Side-chain changes in a minibinder against 3-hydroxybutyryl-CoA dehydrogenase

A leucine near the end of a target helix sits at the centre of this site, surrounded by the binder's aromatic and aliphatic side chains. It belongs to a hydrophobic ridge, flanked by arginines, on bacterial 3-hydroxybutyryl-CoA dehydrogenase. The binder is a helical minibinder of 83 residues. None of these binders has been made or assayed, so every structure and binding effect is a prediction.

Target sequence: MTSGSVMSVGVVGAGTMGAGVAECLAQAGHDVIVVDPDPQAVDQARSRMRDSLRLAILLGRAGGPKPAEVTARVHWTGEMTDLRDAAVVIECVPERIDLKEKVFAELDRVCAPDALLASCTSGIPVDRLADTTTRPERVVGLHFMNPAPLKDTVEVVRGPRTSPQSLDRALALLASLNKTGIVVGDGPGFLLNRVLMLCIAEAAAALGDGIADAETTDALFEGCLGHPMGPLRTADLIGLDNVHDTMTALRELTGDDHYRPPESLVALVEAGHLGRKTGRGFHEYR

Starting binder: MDLSKLSKLQREKYEILKNSPDFTDEELEFVAVGGVIARENGTFPYSKPDSDDEALEAFKKDAKEAGFEKAAEAAEEYLKKRR

Predicted starting complex, target first:
């Protein structure tokens, strides 16, 4: 290992995003501490990480250490106090404002004063999380894409009080993961979801109005605009339950009724047709 | 599996994995078949997917078409586990 490249990095939350982020960090050679009080979530995350590392090898994407060597870098714990010496902590708990604010307040109490605190939030303003701390200059957004090990670009959110030094630390961390950070300003939905959720909402509304079916809608974006994937197939890839929840959260954060989930989306979610992961969403998958 | 169809680097990778207690004979068949497909195509086609499920489905299809039933079964077992 090159001198000075290994850090102690905390991850709060052992859900899909937290496990994926922890995998990226451990694969890069960092010492990782994952905190989750639910032992079932921990067991599932350990199994998911091991499977992901094995598949990376089988599918020819990894030339690095064996899965066991990577997982040995990850310490799983139920105790937030184990994060006291972490240089960076990435919060990956569920997308609930009240929960994330509580976690950030606790991280502020536990972590050393110079620790960088990041959130994986997909659209909650970073400055709201910074408001719960005494270190607003060391709070940043790191909006990883799912699945984190496979997505090379991260939406980096600079809060209005995030220092340039903290931003540089965040970008250096991402570079150590062979990932590119694209820096945007703070606000509900940052940039990606602010735009994408309205695009999906309008495409789904037009489908519900009988303007075009899902296949026709996406073919126009792909053929006319050269998009690799149209908006309804993109929604199916994200998961329609996640899209619905993101729209709902943005509506609440902004007061903008254009984020209201369209009836065509709601109907699919209620029927359990959640996209690619269930074999059906706006499109059929086999 | 005829390992002579693999490059020197692919064969070395295969031997490392074969000597590991972590991989089954079916997974080793998967790796060997992936190597053969990569040499025939000039590229390894599964390295930049949107998801592991997408990569596994594509591999399963290619392996079946090429007559590698054990490799296709290994891919299907991973897909079932992930559902």
């Amino acid at each position: 290992m090159t001198s000075g490249s290994v850090m102690s990095v905390g991850v709060v939350g052992a859900g899909t995003m937290g496990a994926g982020v922890a995998e990226c960090l451990a694969q890069a050679g960092h010492d990782v501490i994952v905190v989750d009080p639910d032992p079932q979530a921990v067991d599932q995350a350990r199994s998911r990480m091991r499977d992901s590392l094995r598949l990376a090898i089988l599918l020819g994407r990894a030339g690095g250490p064996k899965p066991a060597e990577v997982t040995a870098r990850v310490h799983w714990t139920g105790e937030m106090t184990d994060l006291r010496d972490a240089a960076v902590v990435i919060e990956c708990v569920p997308e609930r404002i009240d929960l994330k604010e509580k976690v950030f307040a606790e991280l502020d109490r536990v972590c050393a004063p110079d620790a960088l605190l990041a959130s994986c939030t997909s659209g909650i303003p970073v400055d709201r999380l910074a408001d719960t701390t005494t270190r607003p200059e060391r709070v940043v957004g790191l909006h990883f894409m799912n699945p984190a090990p496979l997505k090379d670009t991260v939406e980096v959110v600079r809060g209005p009080r995030t220092s340039p030094q903290s931003l540089d630390r965040a970008l250096a961390l991402l570079a150590s993961l062979n990932k590119t950070g694209i820096v945007v300003g703070d606000g509900p939905g940052f940039l990606l979801n602010r735009v994408l959720m309205l695009c999906i909402a309008e495409a789904a509304a037009a489908l519900g109005d009988g303007i075009a079916d899902a296949e026709t809608t996406d073919a126009l974006f792909e053929g006319c605009l050269g998009h690799p994937m149209g908006p309804l197939r993109t929604a199916d890839l994200i998961g329609l339950d996640n899209v619905h929840d993101t729209m709902t959260a943005l509506r609440e954060l902004t007061g903008d009724d254009h984020y209201r989930p369209p009836e065509s989306l709601v109907a699919l979610v209620e029927a359990g047709h959640l996209g690619r992961k269930t074999g059906r969403g706006f499109h059929e998958y086999r | 599996m005829d390992l002579s169809k693999l490059s020197k680097l692919q064969r070395e990778k295969y031997e490392i994995l074969k000597n590991s207690p972590d991989f089954t004979d079916e997974e080793l068949e998967f790796v060997a078949v992936g190597g053969v497909i990569a040499r025939e195509n000039g590229t390894f086609p599964y390295s930049k997917p949107d998801s592991d499920d997408e990569a596994l489905e594509a591999f399963k299809k290619d392996a079946k078409e090429a007559g590698f039933e054990k490799a296709a079964e290994a891919a299907e077992e991973y897909l079932k586990k992930r559902r």

The leucine is target L58, and L55, I57 and L59 complete the ridge. Target R54 lies on the same helix, G60 and R61 are in the following loop, and K151 and D152 are on a separate loop. Each candidate is made from and compared with the reference, the best design so far, which is initially the starting binder.

1. F23Y+S47Q+S51L changes three binder loop residues. F23 rests against target I57 and L58, while S47 only grazes target R61 and S51 grazes L150. Computed binding goes down sharply. The candidate has no reliable bound arrangement, so its new contacts are unknown. The added hydroxyl at position 23 may be poorly suited to a hydrophobic surface, but its effect cannot be separated from the other changes.

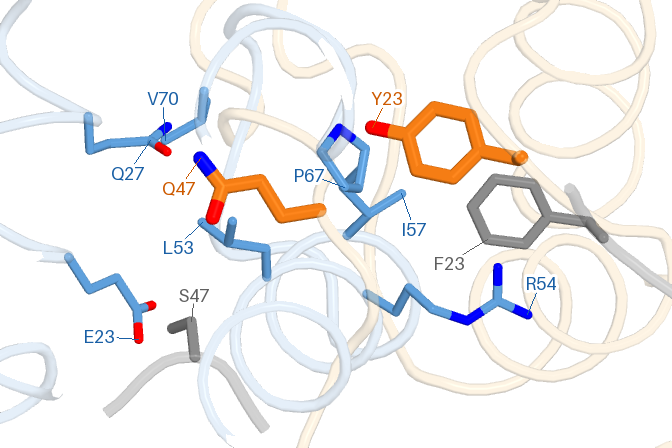
F23Y and S47Q are overlaid on the reference pose near target R54, I57 and P67, with old side chains gray, new ones orange and target residues blue. Dashes in these pictures mark polar contacts in a single prediction; the text counts only contacts that most of the models share.

2. D22N removes the charge from a binder loop residue whose backbone hydrogen-bonds to target R54. The change is predicted to weaken binding, and the binder's placement becomes uncertain. A backbone contact does not explain this, since asparagine could make it too. The carboxylate may help shape the loop or attract the arginine from a distance.

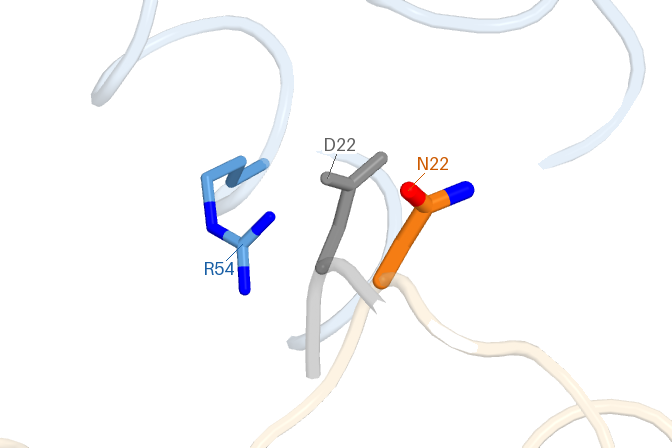
D22N is shown beside target R54.

3. D50L replaces a binder loop aspartate that holds target K151 through a salt bridge and a backbone hydrogen bond, and also lies against L237. The result is a large predicted loss, with no dependable model of the complex. Leucine could in principle suit target L237, but it cannot pair with a lysine, so the missing salt bridge is the likely cost.

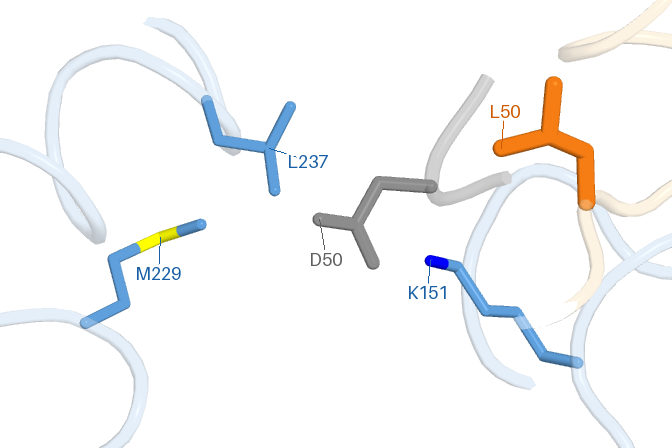
D50L is overlaid on the reference pose with target K151, M229 and L237.

4. F23P+A55K+E57M alters the binder loop residue covering target I57 and L58, along with two positions in helix 3. There, A55 touches target L59, and E57 has no lasting target contact. Predicted affinity is much lower, and no trustworthy pose emerges. Proline removes the aromatic ring and constrains the loop, while lysine brings a charge toward a leucine. Either could be responsible.

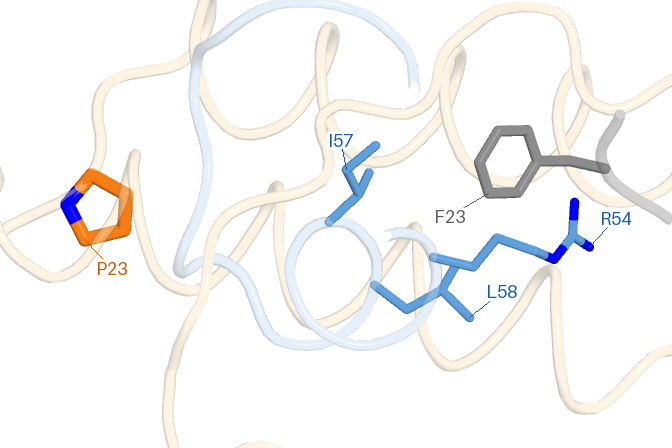
F23P is superimposed on the reference pose beside target R54, I57 and L58.

5. K48S+D50A+A55L changes binder K48, a loop residue with no stable partner in this reference, together with D50, which meets target K151 and L237, and A55, which meets target L59. The combination is expected to reduce affinity, and its contacts cannot be assigned. Removal of the D50 carboxylate is a plausible cause, in line with candidate 3, although the larger side chain at binder position 55 may also matter.

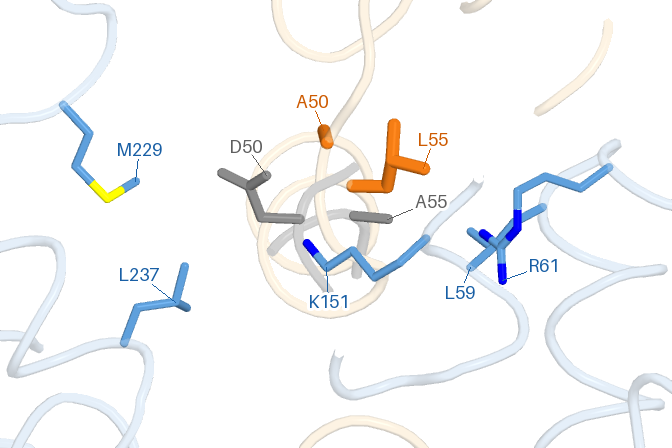
D50A and A55L are overlaid on the reference pose among target L59, R61, K151 and L237.

6. F30Y+Y46L+A55V changes binder residues around target L59. F30 in helix 2 lies against L58 and L59, Y46 in the loop brushes L59 and R61, and A55 in helix 3 touches L59. Computed binding goes down steeply, leaving the bound geometry unresolved. A hydroxyl beside the leucines, a lost loop ring or a branched valine in a helix could each contribute.

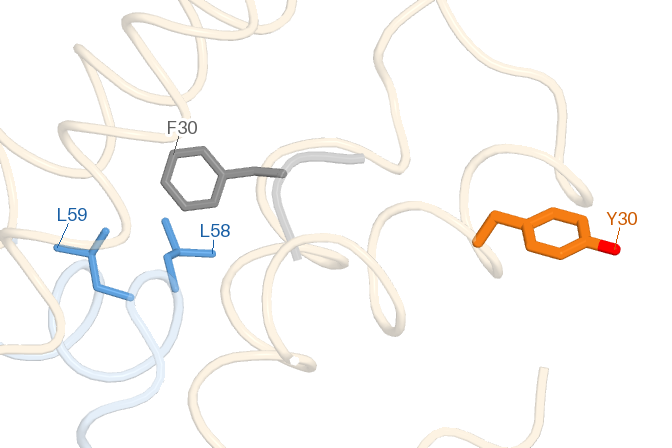
F30Y is placed on the reference pose next to target L58 and L59.

7. D52F puts an aromatic ring in binder helix 3, where aspartate contacts target L55 and forms a salt bridge with R61. Predicted affinity is lower, and the complex has no clear pose. Phenylalanine is bulky and cannot accept a conventional hydrogen bond from the arginine, which suggests that this position prefers a compact polar side chain.

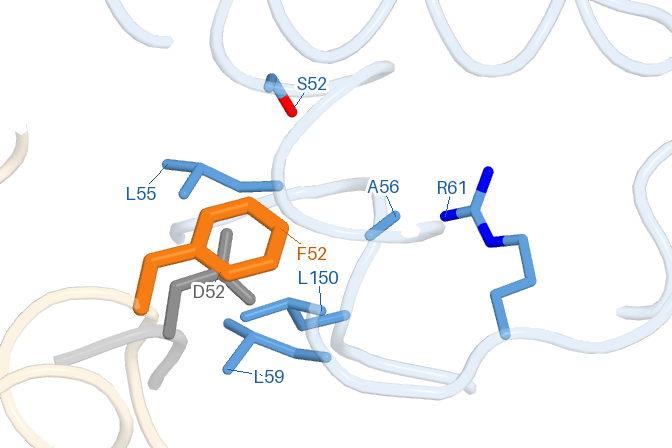
D52F is shown among target S52, L55, L59, R61 and L150.

8. E57Y replaces a glutamate in binder helix 3 that makes no persistent contact with the target. Computed binding is essentially unchanged, and the starting binder remains the reference. The tyrosine finds no stable partner either, so the position probably lies outside the working interface.

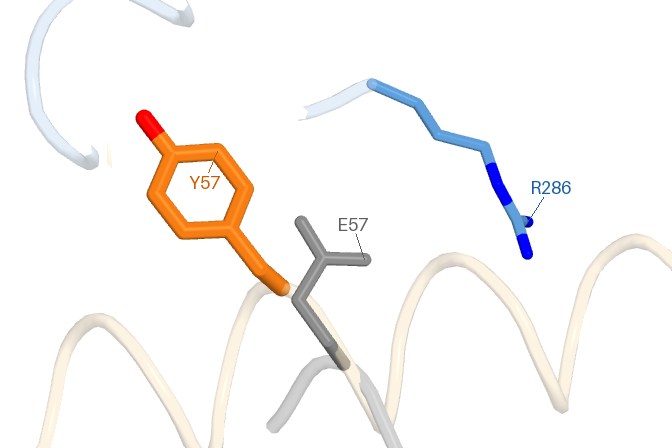
E57Y is shown with target R286.

9. D22W places tryptophan at the binder loop position whose backbone bonds to target R54. The change is predicted to weaken binding, and no new contacts can be read reliably. Both a close analogue and a large ring now fall short of aspartate. This points to a role for its charge or its loop geometry, though the contacts do not establish either.

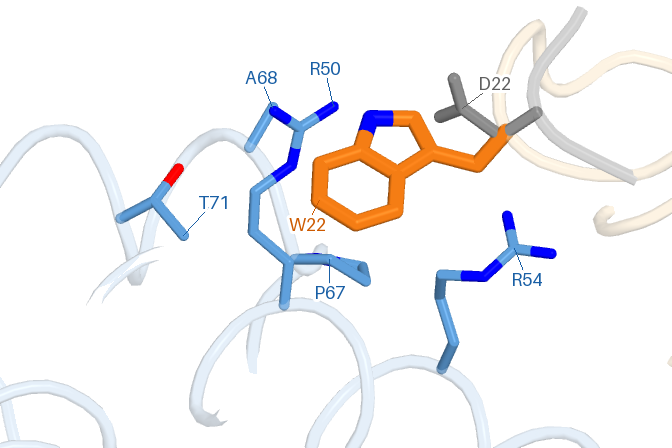
D22W is shown with target R50, R54, P67 and T71.

10. K13Y+F44N+D52N spans three parts of the binder. K13 in helix 1 hydrogen-bonds to the backbone of target I57, F44 in the loop rests on L59 and G60, and D52 in helix 3 touches L55 and pairs with R61. The result is a large predicted gain, and this candidate becomes the reference. Y13 only skims target I57, but N44 hydrogen-bonds to the backbone of L59 and G60. N52 keeps the contact with target L55 and exchanges the salt bridge for a hydrogen bond to R61. The surrounding binder loop also engages: Y46 settles against target L59 and makes a backbone hydrogen bond to R61, and P49 leans on R61. Backbone groups at a helix end often lack partners, so an amide may suit this spot better than a phenyl ring and draw the loop closer. No change is tested alone, however, and the credit belongs to the set.

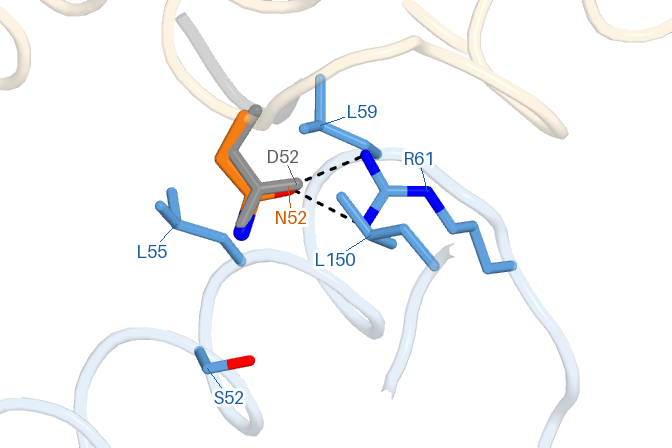
D52N is shown among target S52, L55, L59, R61 and L150.

11. N44L replaces the binder loop amide that bonds to the backbone of target L59 and G60. The change is expected to reduce affinity greatly, and the binder can no longer be placed with confidence. Leucine is close to asparagine in size, but its side chain cannot hydrogen-bond. This single change therefore supports the idea that the reference depends on polar contacts at the end of the target helix.

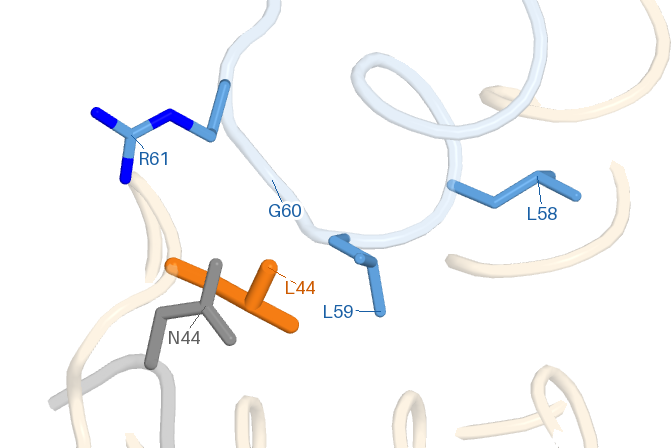
N44L is shown beside target L58, L59, G60 and R61.

12. F23V+F30L+K48H exchanges two binder rings and a lysine. In the current reference, loop residue F23 covers target R54, I57 and L58, F30 in helix 2 meets L58 and L59, and loop residue K48 forms a salt bridge with D152. Predicted affinity is far lower, with no well-defined complex. Valine probably lacks the reach of F23, and a mostly neutral histidine is a poor substitute in a salt bridge. The part played by F30L is unknown.

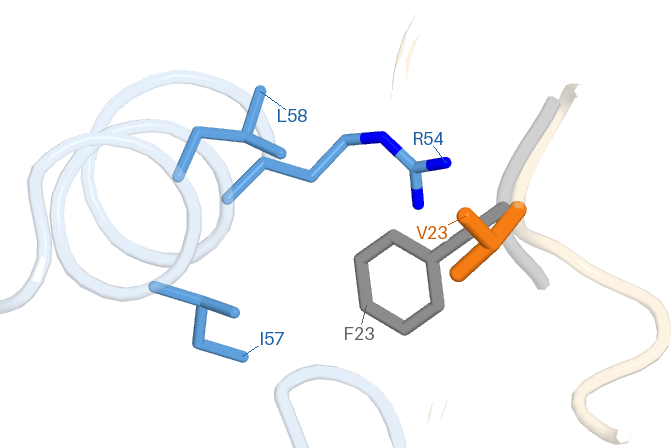
F23V is superimposed on the reference pose with target R54, I57 and L58.

13. F30M changes only the ring in binder helix 2 that lies against target L58 and L59. Computed binding goes up, and this candidate becomes the reference. M30 keeps the contact with target L58 but not with L59, and binder Y46 also loses its packing against L59. These losses do not explain the improvement. One possibility is that flexible methionine fits against the ridge with less strain than a rigid ring.

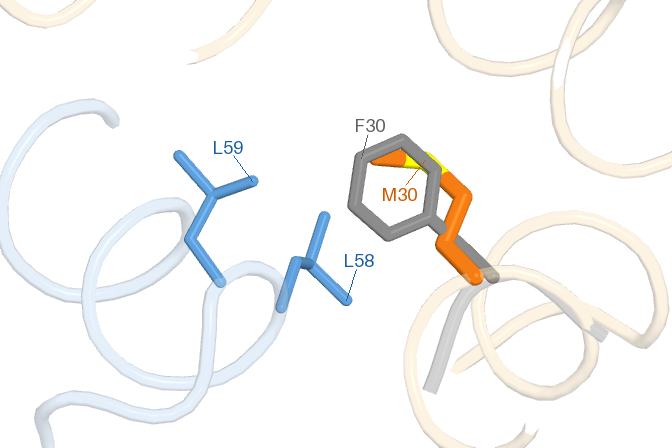
F30M is shown next to target L58 and L59.

14. E27I+Y46W+S51W changes binder helix 2 and the loop after it. E27 forms a salt bridge with target R54 and touches L58, Y46 bonds through its backbone to R61, and S51 lightly contacts L150. The combination is predicted to weaken binding greatly and gives no credible pose. Isoleucine cannot pair with the arginine, and two tryptophans may crowd the loop, but the individual effects are not resolved.

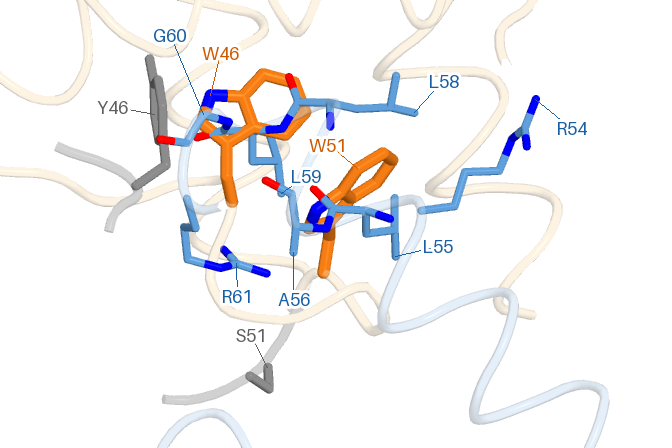
Y46W and S51W are overlaid on the reference pose near target R54, L55, L58, L59 and R61.

The best design overall is candidate 13, which carries K13Y+F30M+F44N+D52N. Its predicted affinity is much higher than that of the starting binder, and its interface is modelled with confidence.

Final binder: MDLSKLSKLQREYYEILKNSPDFTDEELEMVAVGGVIARENGTNPYSKPDSNDEALEAFKKDAKEAGFEKAAEAAEEYLKKRR

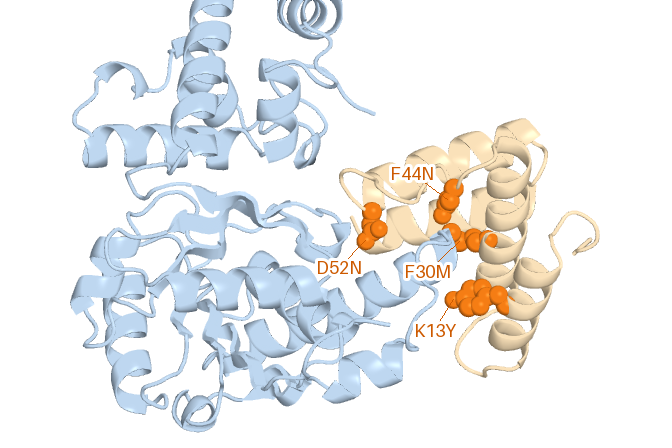
The whole final complex is shown with the target pale blue, the binder pale orange and the side chains of K13Y+F30M+F44N+D52N as orange spheres.

For this target, the predictions favor a fitted hydrophobic cover over the ridge, with polar partners around its edge. Binder F23, M30, V31 and Y78 surround target L58. Binder L17 and F23 cover target I57, binder L56 and Y78 meet target L55, and binder F59 meets target L59. Methionine is preferred to phenylalanine at position 30. Phenylalanine is the safest choice at position 23, although its replacements all come with other changes. The remaining residues of this cover are never varied, so their roles rest on modelled contacts alone.

Around the edge, the predictions favor asparagine at binder position 44 for the backbone of target L59 and G60, and a compact polar residue such as asparagine at 52 for target R61. They also favor keeping aspartate at binder positions 22 and 50, beside target R54 and K151 respectively. The final model has further salt bridges from binder E27, K48 and R82 to target R54, D152 and D51, none of them tested in isolation. The changes to avoid are hydrophobic replacements at binder positions 22, 44, 50 and 52, and even the neutral amide at 22, since each on its own lowers predicted affinity.